The target is the HMA (heavy-metal-associated) domain-containing protein from a bacterium of the Bacteroidota/Chlorobiota group, possibly just one domain of it. The binder is an antibody Fv, numbered sequentially along each chain.

Target sequence: MEVFVFKTNIYRLNHLEKLKPVINNHKGIQAWSVDLQDIDKVLRVEAELSSPAEIIHLVNKAGFYCEELPD

Starting design: VH: QVQLVQSGGGLVKPGGSLRLSCAASGFTDNYNPMSWIRQAPGKGLEWVSDIMQNGAEIEYADFVKGRLTISRDNVKNSMYLHMNSLRVEDTAVYYCARMEGHGLVWGQGTLVTVSA VL: EIVMTQSPGTLSLSPGETATLSCRASQMLINKLFAWYQQRRGQAPRLLIYGASKRATDTPDRFRGSGSGTDFILTISRLEPEDFAVYYCQYLSYNSYTFGQGTKLEIK

The site centres on target loop residues N9, Y11 and R12 and the helix that follows, from L13 to K18. It also takes in strand residue K7 and two more target loops, around Q37 and F64. All structures and binding effects here are computed estimates, which experiments would have to confirm.

At the start, VH D50 hydrogen-bonds to target Y11 and forms a salt bridge with target R12. VH P33, M52 and M99 and VL L92 and Y97 surround target Y11, while VH E57 and E59 pair with target K18.

Step 1 is VL G51W/S93A, and predicted affinity is far lower than at the start. VL G51 only grazes target Q37, as VL S93 does target R12. The variant has no reliable bound structure. There may be no room for tryptophan in place of glycine, but the two edits cannot be separated.

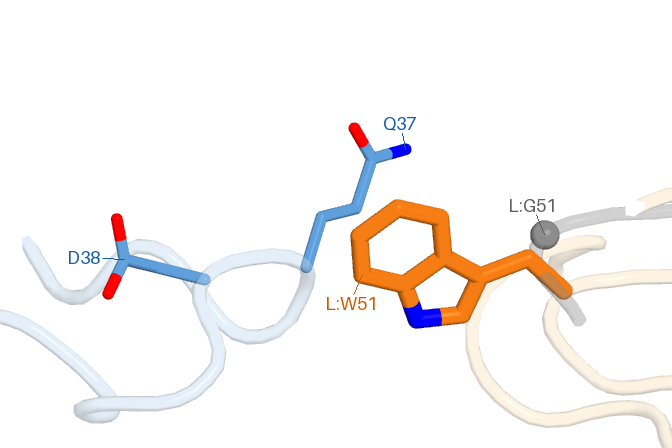
VL G51W near target Q37 and D38, with the old residue in gray, the new side chain in orange and target residues in blue. In every panel, a dashed line is a polar contact in that particular model; some don't hold up in repeat predictions, and the text doesn't count them.

Step 2 combines VH P33T/D50N with VL Y50H and ranks far lower. Beforehand, VH P33 rests against target N9 and Y11, and framework residue VL Y50 against target Q37. The new contacts are uncertain. Asparagine at VH 50 lacks the charge needed for the salt bridge to target R12, which is one plausible cost.

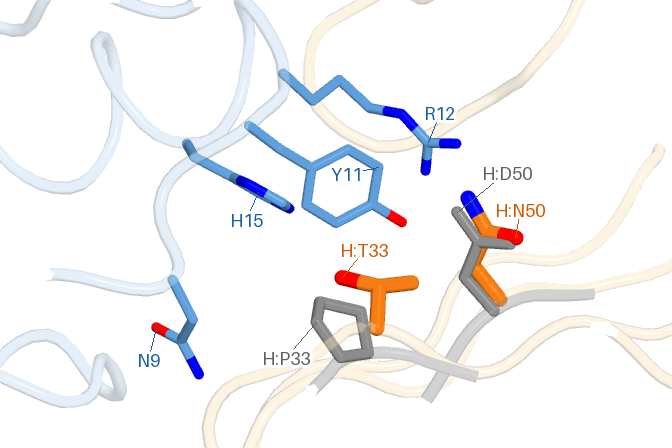
VH P33T/D50N overlaid on the earlier pose, with target N9, Y11, R12 and H15.

With VH D29Y/E59R in step 3, the modelled interaction gets much weaker. VH D29 is marginal to target K7, whereas VH E59 hydrogen-bonds to target N14 and pairs with target K18. No dependable pose emerges, though placing arginine near that lysine could turn attraction into repulsion.

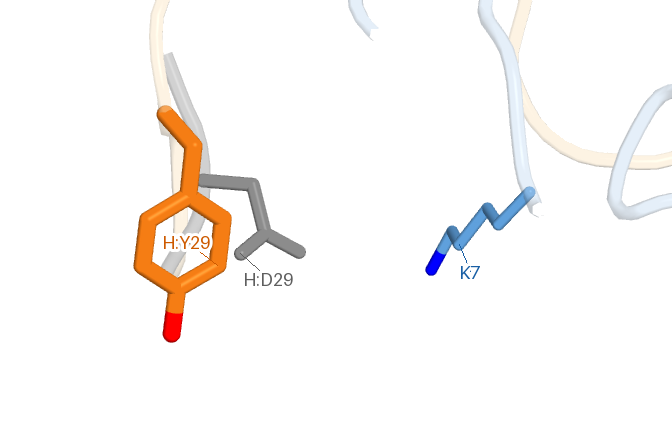
VH D29Y overlaid on the earlier pose, beside target K7.

Step 4, VH D50S alone, is predicted to destabilize the complex greatly. Serine is short and neutral, so it cannot form the salt bridge to target R12 and may not reach target Y11. The variant cannot be placed with confidence, which suggests that the aspartate helps anchor the Fv.

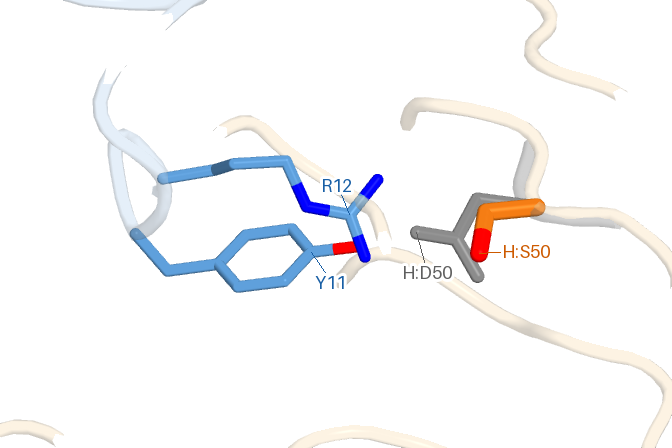
VH D50S on the earlier pose, with target Y11 and R12.

Step 5 pairs VH G101H with VL N95R, and the variant is predicted to bind far more weakly. The backbone of VH G101 hydrogen-bonds to target K41, and VL N95 lies against target N14. The new geometry is unresolved. Histidine might crowd CDR-H3, or arginine might sit poorly near the basic target R12.

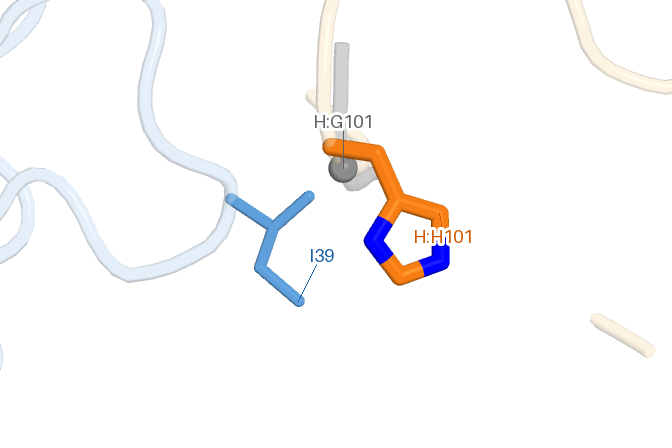
VH G101H beside target I39.

In step 6, VH M52H ranks far lower. The methionine nestles among target N9, Y11, H15 and F64, while histidine yields no trustworthy arrangement. A flexible, nonpolar chain probably fits between these rings better than a rigid, polar imidazole does.

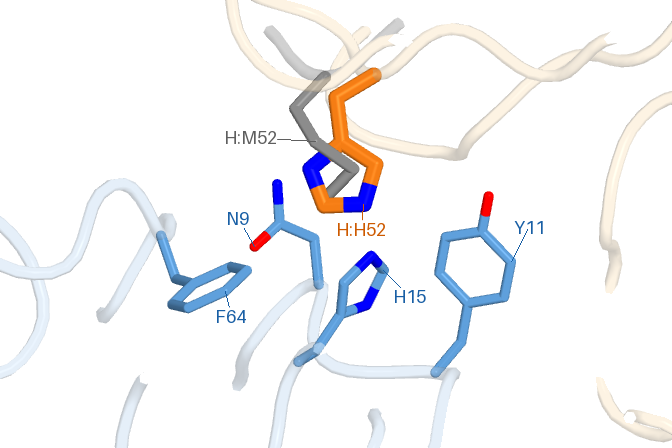
VH M52H among target N9, Y11, H15 and F64.

Step 7 is VL S93E/S96L, for which predicted affinity is much lower. Both serines only brush target R12. Glutamate could in principle pair with that arginine, but there is no reliable pose to show it. The larger side chains may instead disturb the shape of CDR-L3.

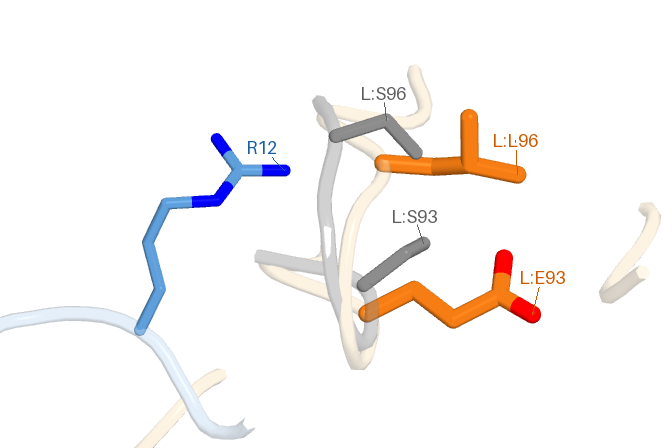
VL S93E/S96L near target R12.

Step 8, VL Y97W, is predicted to bind more tightly. Tyrosine touches target Y11 and R12, while tryptophan concentrates on Y11, perhaps covering it better with its broader ring. Elsewhere, VH Q53 gains contact with target F64 and Y65, and VL K32 loses a salt bridge to target D35. This variant replaces the start as the best design so far.

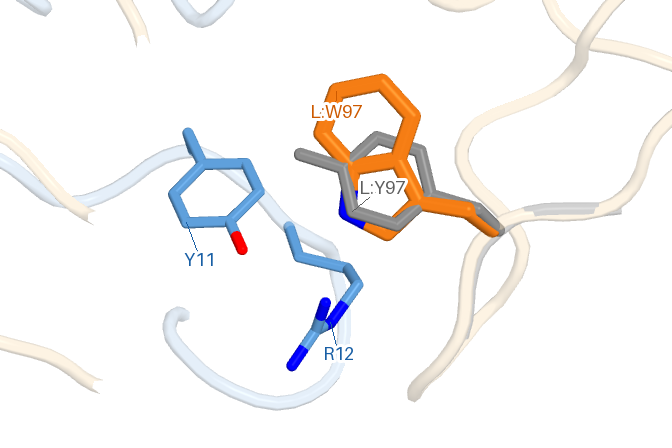
VL Y97W with target Y11 and R12.

With VL N95S/W97D in step 9, the modelled interaction gets weaker. VL S95 keeps the contact with target N14, but VL D97 gives up the packing against target Y11 and hardly reaches target R12. Loss of the aromatic ring is the likelier cause, and a new backbone hydrogen bond between VL S96 and target R12 apparently does not compensate. VL W97 stays.

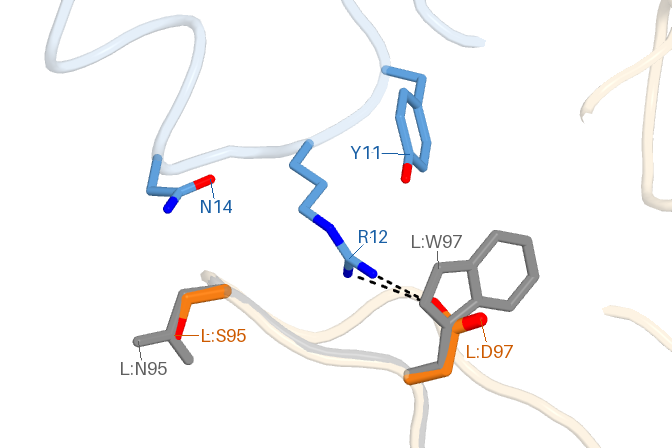
VL N95S/W97D with target Y11, R12 and N14.

Step 10, VH Y31L/A56S, ranks far below the best design so far. VH Y31 leans on target Y65 and makes a backbone hydrogen bond with target N9, and VH A56 sits against target G63. The variant's placement is uncertain. Either losing the contact between aromatic rings or adding a hydroxyl at a snug spot could be responsible.

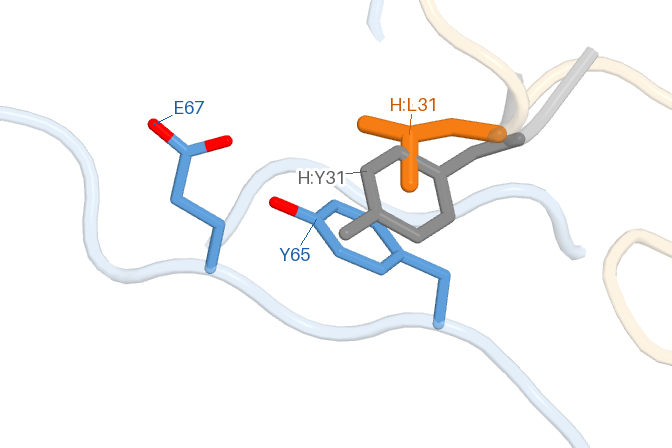
VH Y31L near target Y65 and E67.

Step 11 joins VH D50Y/H102L to VL N95D and is predicted to destabilize the complex severely. VH H102 hydrogen-bonds to the backbone of target Q37 and touches target I39, and VL N95 meets target N14. No convincing pose remains. Leucine's side chain cannot make that hydrogen bond, and replacing VH D50 again removes the charged partner of target R12.

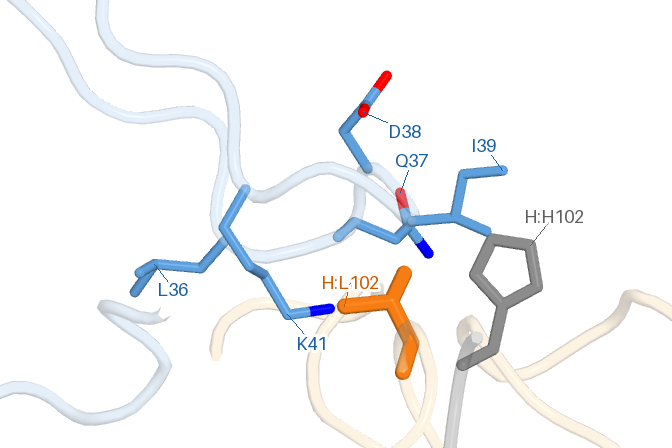
VH H102L overlaid on the earlier pose, with target L36, Q37, D38, I39 and K41.

Step 12 is VL K32V/L92T, and predicted affinity is higher. Valine keeps the lysine's contact with target Q37. Leucine at VL 92 touches only target Y11, whereas the smaller, more polar threonine also meets target R12 and may accommodate it better. VL S96 gains a backbone hydrogen bond with that arginine, while VL L33 loses contact with target L36. Both edits are carried forward, their separate shares unknown.

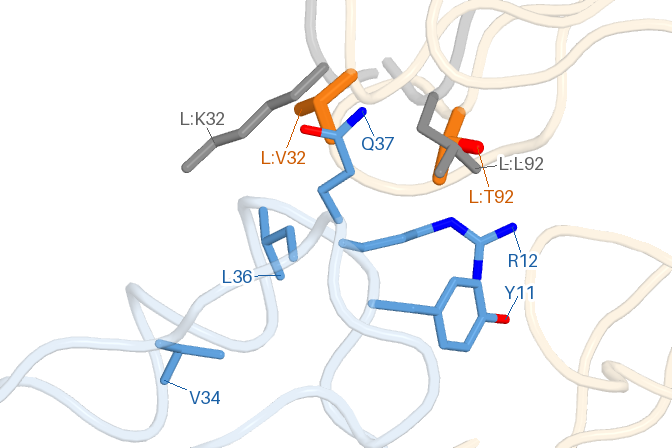
VL K32V/L92T with target Y11, R12, V34, L36 and Q37.

Step 13, VH E59R/G101S with VL Y94D, is predicted to bind much more weakly. VH 59 trades its hydrogen bond to target N14 for a positive charge close to target R12. That target arginine now pairs with VH E57 instead of VH D50, so repulsion may be displacing it. VH S101 keeps the backbone bond to target K41 and touches target I39. VL D94 hydrogen-bonds to the backbone of target L13 and N14, but lacks the tyrosine's contact with target E17.

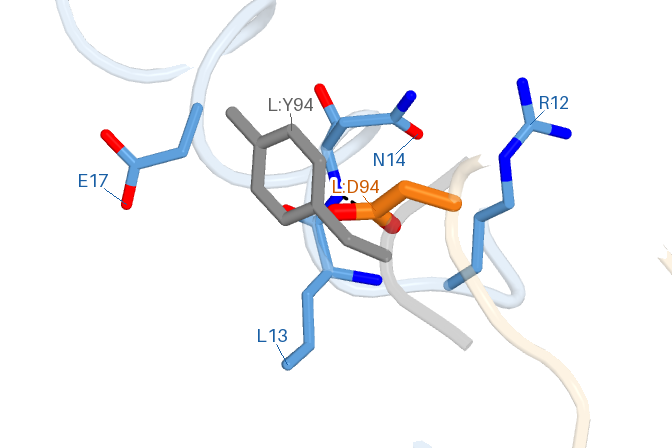
VL Y94D with target R12, L13, N14 and E17.

In step 14, VH D29F with VL K54R/N95D ranks higher. VL R54 settles against target Q37, which the lysine was only skimming. VH 29 has no persistent target contact before or after, and VL 95 stays marginal to target R12 and N14. VL Y94 gains a backbone hydrogen bond with target N14, while VH Y31 loses its hydrogen bond to target K7 and VH M52 loses contact with target N9 and Y11. These mixed changes do not clearly explain the gain. All three edits enter the best design so far.

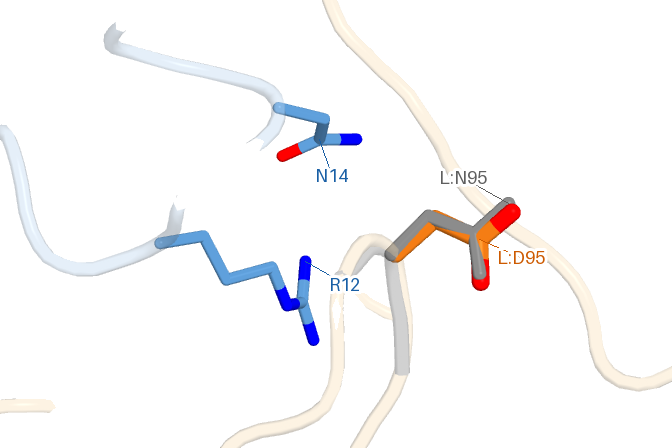
VL N95D near target R12 and N14.

Step 15 is VH P33L/M52I, and the modelled interaction gets far weaker. VH L33 keeps contact with target Y11 but not N9, and VH I52 touches target Y11 and H15 instead of H15 and F64. VH Q53 also loses its packing against target F64 and its hydrogen bonds to target N9 and the G63 backbone. The branched side chains may push CDR-H2 out of position.

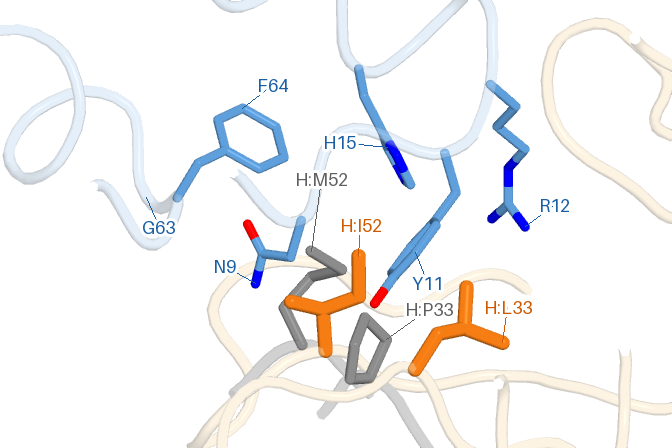
VH P33L/M52I with target N9, Y11, R12, H15, G63 and F64.

With VH G101W in step 16, predicted affinity is far lower. Glycine makes the backbone hydrogen bond to target K41, and tryptophan leaves no well-defined complex. As with histidine here, bulk probably hinders the loop's close approach.

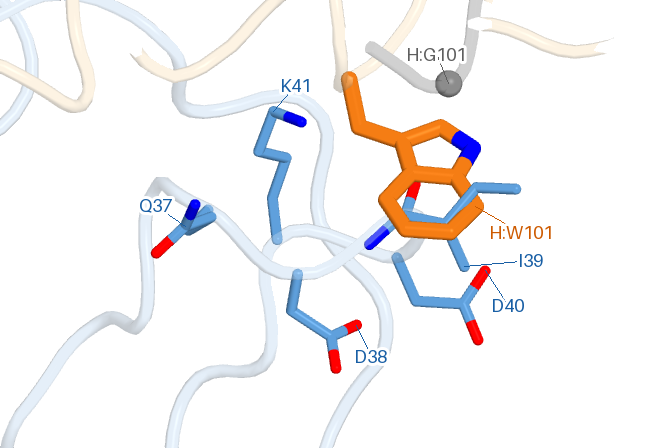
VH G101W on the earlier pose, beside target Q37, D38, I39, D40 and K41.

The best design overall comes from step 14 and ranks far higher than the start. It carries VH D29F and VL K32V/K54R/L92T/N95D/Y97W, and its interface is predicted with confidence.

Final design: VH: QVQLVQSGGGLVKPGGSLRLSCAASGFTFNYNPMSWIRQAPGKGLEWVSDIMQNGAEIEYADFVKGRLTISRDNVKNSMYLHMNSLRVEDTAVYYCARMEGHGLVWGQGTLVTVSA VL: EIVMTQSPGTLSLSPGETATLSCRASQMLINVLFAWYQQRRGQAPRLLIYGASRRATDTPDRFRGSGSGTDFILTISRLEPEDFAVYYCQYTSYDSWTFGQGTKLEIK

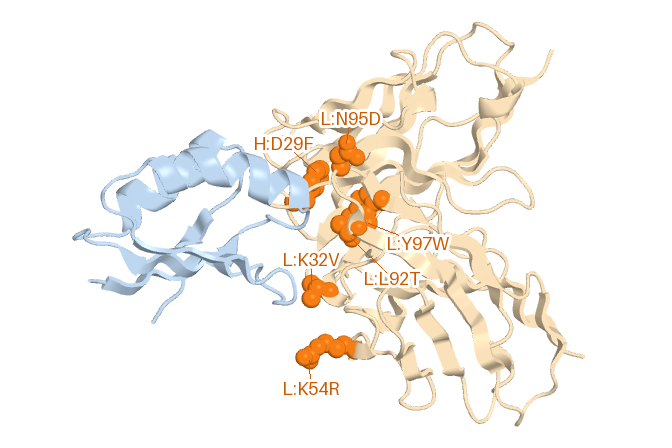
The final complex, with the target in pale blue, the binder in pale orange and side chains that differ from the start as orange spheres.

The predictions favor a binder built around target Y11 and R12. Single edits give the clearest support: aspartate at VH 50 to pair with target R12, tryptophan at VL 97 against target Y11, flexible methionine at VH 52 against target H15 and F64, and glycine at VH 101 beside target K41.

Around this core, the favored model keeps compact VH P33 on target N9 and Y11, aromatic VH Y31 on target Y65, and aromatic VL Y94 along the helix. Polar VH Q53 and H102 hydrogen-bond to the target loops, and acidic VH E57 and E59 face target K18 and N14. Threonine at VL 92 near target R12, and VL V32 and R54 against target Q37, are supported only as parts of combined edits.

The predictions argue against neutralizing VH 50, putting a rigid polar ring at VH 52 or adding bulk at VH 101. With less certainty, because the edits come in groups, they also disfavor a positive charge at VH 59, loss of the interface aromatics, and large side chains in place of the small residues in CDR-L2 and CDR-L3.